The target is a DUF370 domain-containing protein.

Target sequence: MSRSRELISLGPESLVLRERIVAIVKPDTIPIQRLIRRYDGEGQLIDLTGGGKARAAVITDAGFIILSPLRPKTIAARFLEAGDGMEKEEEK

Starting nanobody, numbered sequentially along the chain: EVQLVESGGGLVQAGGSLRLSCVASGITLGDYASAWYRQPPGNERDWVATINPLAINYADSVKGRFTVSRDNAKNTLYLQMNSLEPEDTATYYCWDFRSKIWGQGTLVTVSS

Computed backbone of the complex, before any changes:
């Protein structure tokens, strides 16, 4: 059974339901940046970086995109193994 | 079927307040983003506010005057509108980002 509604941490005090995540991407490319701007224009962008460096964009099926200071690999590890703190990959 | 039904609109004097409701059926609002838009007479729909599980965002023109909230037990989205101005006159619509449907709208008229 899908037993619990598992939450994934994407930054300080920022939890998202695991099941809402569709994609975890780097925000660098032109298509992703265009998507981010569109979402931002109608309040659909959640910026967890405080205006700093976004290392990942987490695309959800719930009508919002989350910018995170965590690297995609770090978020993916949390997605795959709840509670396992993969070694930090912020510098990559 | 998915339905969104807005209510609470009416005629109000400038400086007044109104509370709009949007009752959803056929979907559960709490996991997804929901939004309010408005369409002033003769103009295109403009975004007003968006609520999701992590954050609430407002258009600059309504910040500090409007508050969006959601009651998951009643599956209802609310818009509390304070300090209303004639420029707020519009038909207000709720929007569900998962089903991508609009409600029928509720008219707010703010007289000077």
């Amino acid at each position: 059974m899908s037993r619990s509604r598992e939450l994934i941490s994407l930054g300080p005090e920022s939890l998202v339901l695991r099941e809402r995540i569709v994609a975890i991407v780097k925000p660098d490319t032109i298509p992703i940046q265009r998507l981010i701007r569109r979402y931002d224009g109608e309040g659909q962008l959640i910026d967890l970086t405080g205006g700093g460096k976004a290392r990942a964009a987490v695309i959800t099926d719930a009508g919002f995109i989350i910018l995170s200071p965590l690297r995609p690999k770090t978020i993916a590890a949390r997605f795959l193994e709840a509670g396992d703190g993969m070694e930090k990959e912020e510098e990559k | 079927e998915v339905q969104l039904v807005e209510s609470g609109g009416g005629l109000v004097q400038a400086g007044g307040s109104l509370r709009l409701s949007c009752v959803a059926s056929g979907i559960t609002l709490g996991d997804y983003a929901s939004a309010w838009y408005r369409q002033p007479p003769g103009n295109e729909r403009d975004w007003v506010a968006t609520i999701n599980p992590l954050a609430i965002n407002y258009a600059d023109s309504v910040k500090g005057r409007f508050t969006v909230s959601r009651d998951n037990a009643k599956n209802t989205l609310y818009l509390q509108m304070n300090s209303l101005e004639p420029e707020d006159t519009a038909t207000y619509y709720c929007w569900d980002f998962r089903s991508k449907i609009w409600g029928q709208g509720t008219l707010v008229t703010v007289s000077s």

All structures and outcomes here are computed, so the effect of each mutation is a prediction rather than a measurement.

We begin with threonine in place of Ser34 in the binder's CDR1, threonine in place of Ile56 in CDR2 and glutamine in place of Arg98 in CDR3. None of the old residues steadily touches the target. The predicted grip tightens, and this design becomes the parent, the one we build on. The new residues make no steady contact either, so the contacts leave the gain unexplained.

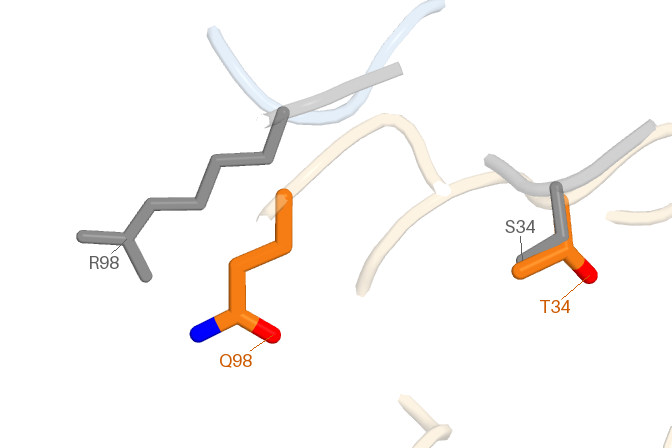
Glutamine in place of Arg98 and threonine in place of Ser34, with old side chains gray and new ones orange; target residues, blue in these close-ups, are too distant to appear. Here and below, any dashes link polar atoms that lie close in one sampled model; the text goes by what most predictions agree on, which may be fewer bonds.

Round two puts tyrosine in place of Phe97, a CDR3 residue resting against the target's Gln44 and Gly63. Predicted binding improves, and we carry the tyrosine forward. Its ring keeps both contacts, and it adds a hydrogen bond to Gln44, the likely source of the gain.

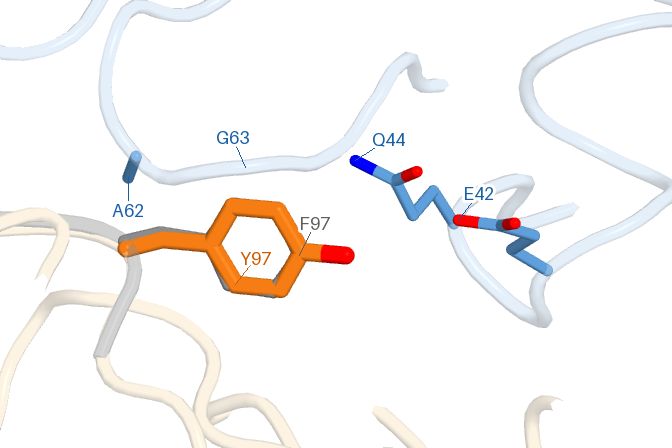
Tyrosine in place of Phe97, with the target's Glu42, Gln44, Ala62 and Gly63.

Next come lysine in place of Tyr32, valine in place of Ala33 and phenylalanine in place of Tyr97. In CDR1, Tyr32 hydrogen-bonds to the target's Arg20 and lies against it, Asp61 and Ala62, while Ala33 bonds backbone to backbone with Ala62 and touches Gly63. Tyr97 holds the new bond to Gln44. These mutations sharply decrease predicted affinity, and the parent stands. The variant has no reliable placement on the target. Lysine may be repelled by Arg20, but any of the three could contribute.

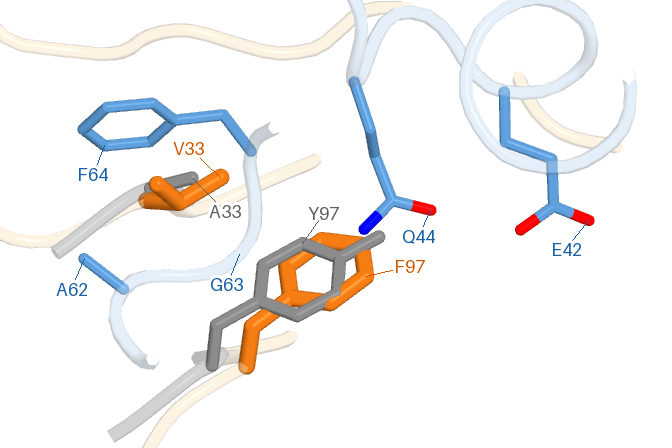
Phenylalanine in place of Tyr97 and valine in place of Ala33, overlaid on the parent's pose near the target's Gln44, Ala62 and Gly63.

Round four brings glutamate in place of Asp31, aspartate in place of Thr34 and threonine in place of Asn52. In the parent, Asp31 forms a salt bridge with the target's Arg20, touches Leu17 and sits near the like-charged Glu19. Thr34 has no steady partner, and Asn52, in CDR2, leans on the target's Ile46 and Phe64. Under these mutations, modelled binding is better, and we have a new parent.

Glu31 now bridges to both Arg5 and Arg20, perhaps helped by its longer reach, and remains near Leu17 and Glu19. Thr52 keeps the same partners, and Asp34 has none. Nearby, the binder's Ala55 picks up Ile46, and its Asn57 gains hydrogen bonds to the backbone of Gly43 and Leu45. CDR2 seems to sit more snugly, though no single mutation can take the credit.

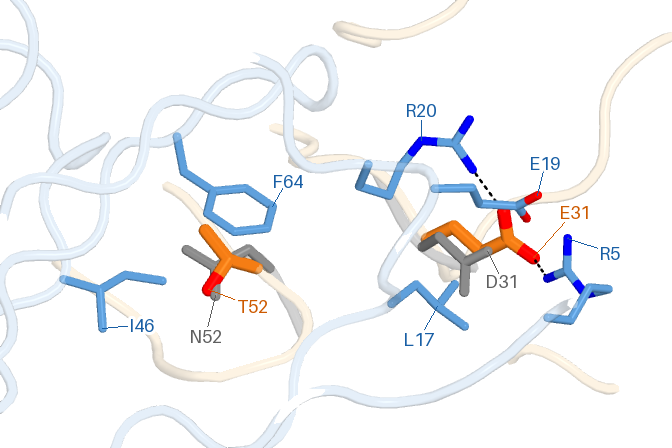
Glutamate in place of Asp31 and threonine in place of Asn52, with the target's Arg5, Leu17, Glu19, Arg20, Ile46 and Phe64.

Now we alter the binder with phenylalanine in place of Tyr32, serine in place of Thr52 and glutamate in place of Ala55. The first position holds the target's Arg20, and the other two touch Ile46. The predicted grip loosens greatly, so we keep the parent. No convincing complex emerges. Losing the tyrosine hydroxyl, trimming a methyl group and setting a charge beside isoleucine are all plausible causes.

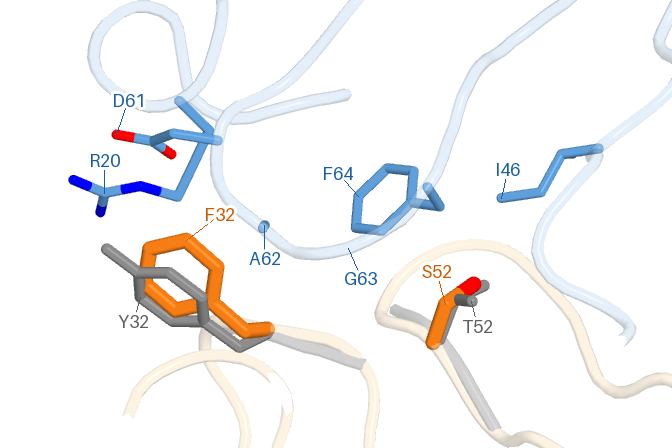
Phenylalanine in place of Tyr32 and serine in place of Thr52, overlaid on the parent's pose near the target's Arg20, Ile46 and Phe64.

Round six has one mutation, arginine in place of Tyr32, whose ring lies against the target's Arg20, Asp61 and Ala62. Computed binding suffers badly, and the tyrosine stays. The variant finds no dependable pose. Arginine might have paired with Asp61, but it removes the ring and hydroxyl and brings positive charge toward Arg20, which probably matters more.

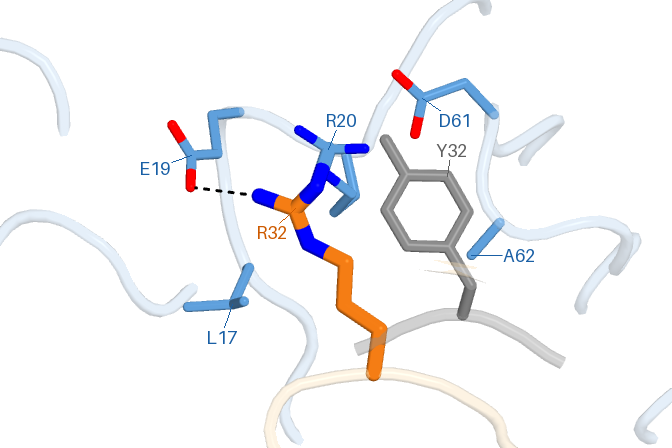
Arginine in place of Tyr32, with the target's Arg20, Asp61 and Ala62.

We turn to asparagine in place of Thr52, tyrosine in place of Leu54 and arginine in place of Tyr97. The two CDR2 residues cover the target's Ile46, Phe64 and Ile66, and Tyr97 bonds to Gln44. Together, the mutations greatly lower expected affinity, and we discard them. There is no trustworthy pose to inspect. Earlier parents accommodated Asn52, so suspicion leans toward the added bulk at 54 or the lost ring at 97.

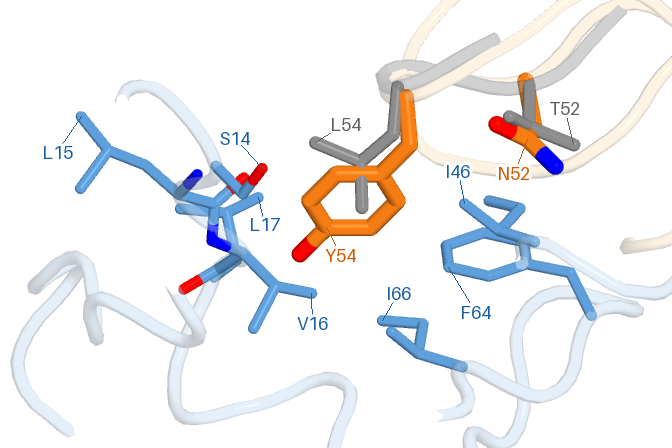
Tyrosine in place of Leu54 and asparagine in place of Thr52, overlaid on the parent's pose near the target's Ile46, Phe64 and Ile66.

Round eight tries methionine in place of Thr52, which sits against the target's Ile46 and Phe64. Under this mutation, predicted binding is about the same, and the parent is retained. Methionine keeps both contacts and reaches Gln44, but the binder's Leu54 loses touch with Ile66. The gain and the loss may simply cancel.

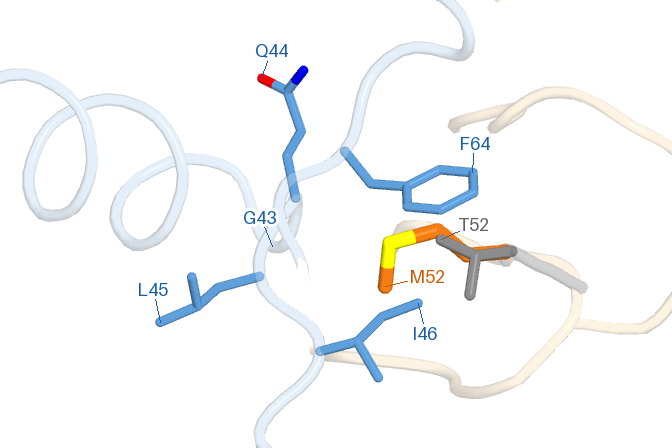
Methionine in place of Thr52, with the target's Gln44, Ile46 and Phe64.

The binder next receives phenylalanine in place of Glu31, methionine in place of Ala55 and valine in place of Asn57. These positions supply, respectively, the salt bridges to the target's arginines, a contact with Ile46 and the bonds to the backbone of Gly43 and Leu45. The modelled grip is much looser, and the parent stands. The complex is too uncertain to read, but neither phenylalanine nor valine has a side chain that could replace those polar interactions.

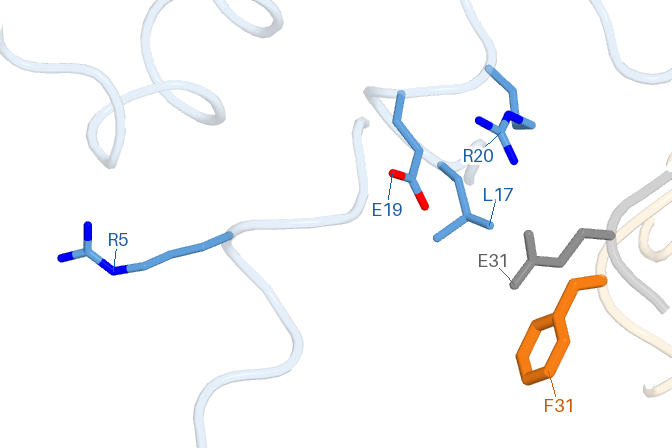
Phenylalanine in place of Glu31, with the target's Arg5, Leu17, Glu19 and Arg20.

Round ten combines lysine in place of Glu31, threonine in place of Ala33 and isoleucine in place of Thr52. Glu31 pairs with the target's arginines, Ala33 meets Ala62 and Gly63, and Thr52 meets Ile46 and Phe64. Predicted binding suffers severely, and nothing is carried forward. No pose is credible. Reversing the charge that faces two arginines is an obvious suspect, though the two larger side chains may also crowd the interface.

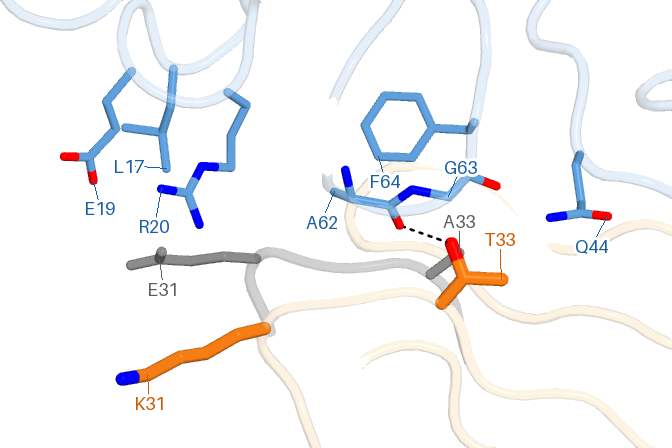
Lysine in place of Glu31 and threonine in place of Ala33, with the target's Glu19, Arg20, Ala62 and Gly63.

Consider now tyrosine in place of Glu31 alone, at the position touching the target's Arg5, Arg20 and Leu17. This mutation steeply decreases computed affinity, so glutamate stays. Tyrosine still touches Leu17, but both salt bridges are gone. Those bridges apparently outweigh any cost of having an acid near Glu19.

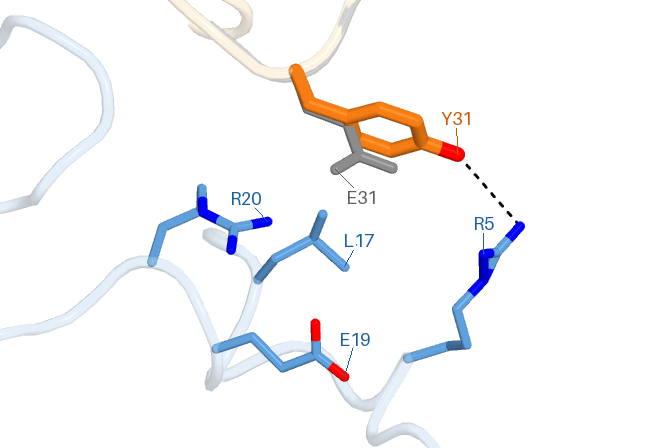
Tyrosine in place of Glu31, with the target's Arg5, Leu17, Glu19 and Arg20.

Round twelve isolates isoleucine in place of Thr52, beside the target's Ile46 and Phe64. Under it, predicted binding is far worse, and we keep threonine. The binder has no settled position. Since methionine is tolerated, neither size nor greasiness alone explains this. Perhaps flexible methionine can bend away, whereas isoleucine, branched like threonine but larger, cannot.

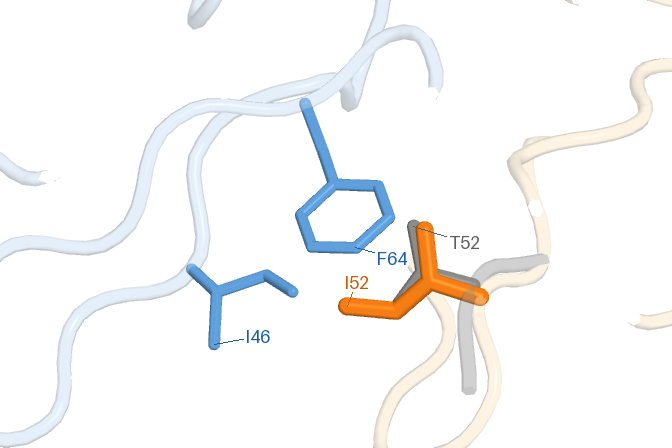
Isoleucine in place of Thr52, overlaid on the parent's pose beside the target's Ile46 and Phe64.

Then we try phenylalanine in place of Tyr97 by itself, where the tyrosine bonds to the target's Gln44 and touches Gly63. The predicted grip loosens, and the parent stands. The ring still rests on both residues, but the hydrogen bond disappears. This mirrors round two and supports a real role for the hydroxyl.

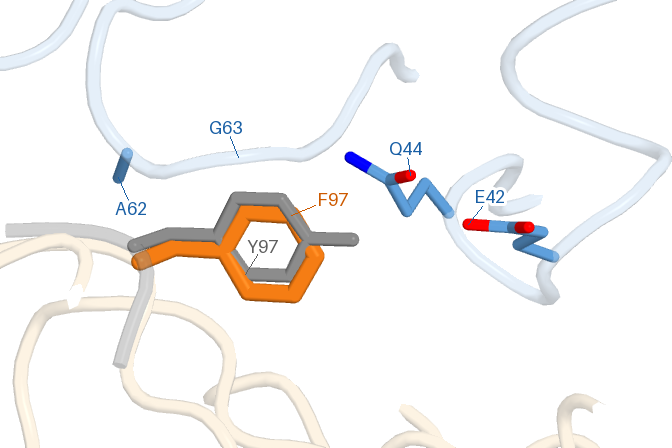
Phenylalanine in place of Tyr97, with the target's Glu42, Gln44, Ala62 and Gly63.

Round fourteen restores three earlier residues: threonine in place of Asp34, asparagine in place of Thr52 and arginine in place of Gln98. Of the outgoing three, only Thr52 steadily touches the target, at Ile46 and Phe64. Modelled binding suffers greatly, and the mutations are dropped. Asn52 keeps those contacts and the other two still make none, but the binder's Asn57 loses its bond to the Leu45 backbone. That alone seems little for so large a fall, and indirect effects on loop shape or charge may contribute.

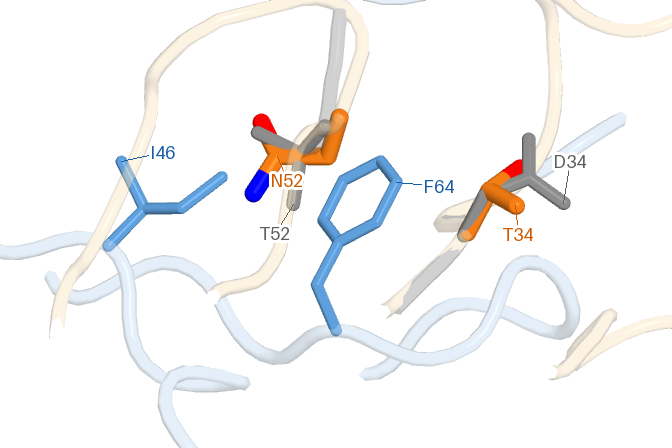
Asparagine in place of Thr52 and threonine in place of Asp34, with the target's Ile46 and Phe64.

Now take arginine in place of Tyr32, tyrosine in place of Ala33 and phenylalanine in place of Tyr97. The old residues hydrogen-bond to the target's Arg20, Ala62 and Gln44, respectively. The combination strongly reduces expected affinity, leaving the parent unchanged. No reliable pose appears. The mutations at 32 and 97 are each unfavorable alone, so we learn little about position 33.

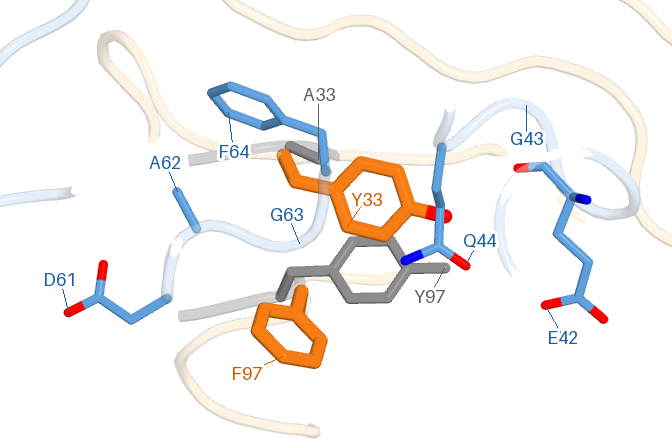
Phenylalanine in place of Tyr97 and tyrosine in place of Ala33, overlaid on the parent's pose near the target's Gln44, Ala62 and Gly63.

Round sixteen puts glutamine in place of Leu54, which nestles against Ile46 and Ile66 on the target's strands. Under this mutation, computed binding is much worse, and leucine stays. The variant cannot be placed with confidence. A polar amide is probably a poor partner for two isoleucines, whose side chains offer it no hydrogen bonds.

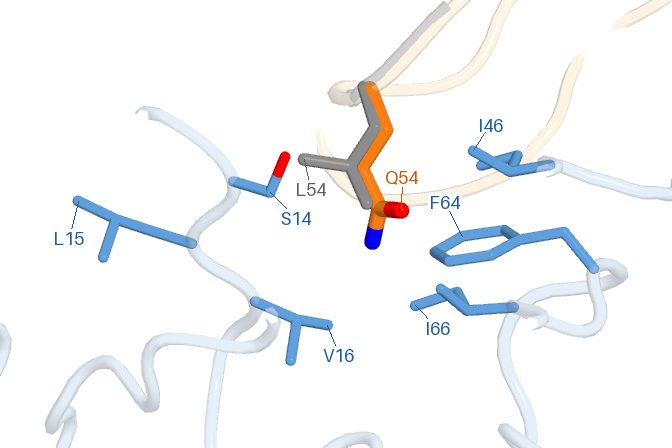
Glutamine in place of Leu54, overlaid on the parent's pose near the target's Ile46, Phe64 and Ile66.

We alter CDR2 with glutamine in place of Thr50, isoleucine in place of Pro53 and valine in place of Leu54. Thr50 bonds to the backbone of the target's Glu42 and touches Gly43, Pro53 rests on Phe64, and Leu54 meets the two isoleucines. The predicted grip is far weaker, and the parent stands. With no dependable pose, we can only suspect crowding at 50, a loop less constrained without proline, or valine's shorter reach.

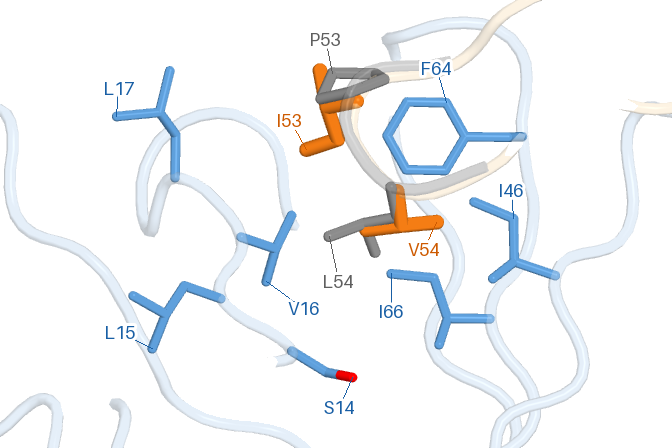
Valine in place of Leu54 and isoleucine in place of Pro53, overlaid on the parent's pose near the target's Ile46, Phe64 and Ile66.

The best design is therefore the parent from round four, with a confidently modelled interface and predicted binding far better than at the start. It differs by Glu31, Asp34, Thr52, Thr56, Tyr97 and Gln98.

Final sequence: EVQLVESGGGLVQAGGSLRLSCVASGITLGEYADAWYRQPPGNERDWVATITPLATNYADSVKGRFTVSRDNAKNTLYLQMNSLEPEDTATYYCWDYQSKIWGQGTLVTVSS

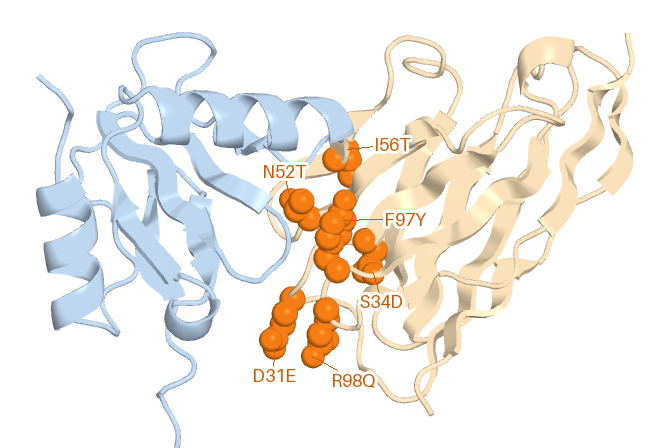
The final complex, with the target pale blue, the binder pale orange and side chains that differ from the start as orange spheres.

So what does this target want? The predictions favor an acid at binder position 31, facing the target's Arg5 and Arg20, and tyrosines at 32 and 97, hydrogen-bonding to Arg20 and Gln44. Over the hydrophobic patch of Ile46, Phe64 and Ile66, they favor leucine at 54 and threonine at 52, where methionine does about as well.

The favored design also keeps the binder's Ala33, Pro53 and Ala55 close against the target, with Thr50 and Asn57 bonding to its backbone, though these were only mutated in combinations. Framework residues Tyr37 and Trp47 hold the target's Glu42 and were never varied. Asp34, Thr56 and Gln98 come along without steady contacts, and their individual value is unknown.

The predictions argue against giving up the acid at 31, placing a positive charge at 32, removing the hydroxyl at 97, or putting glutamine at 54. They also disfavor isoleucine at 52, a reminder that even a hydrophobic patch seems to need the right shape.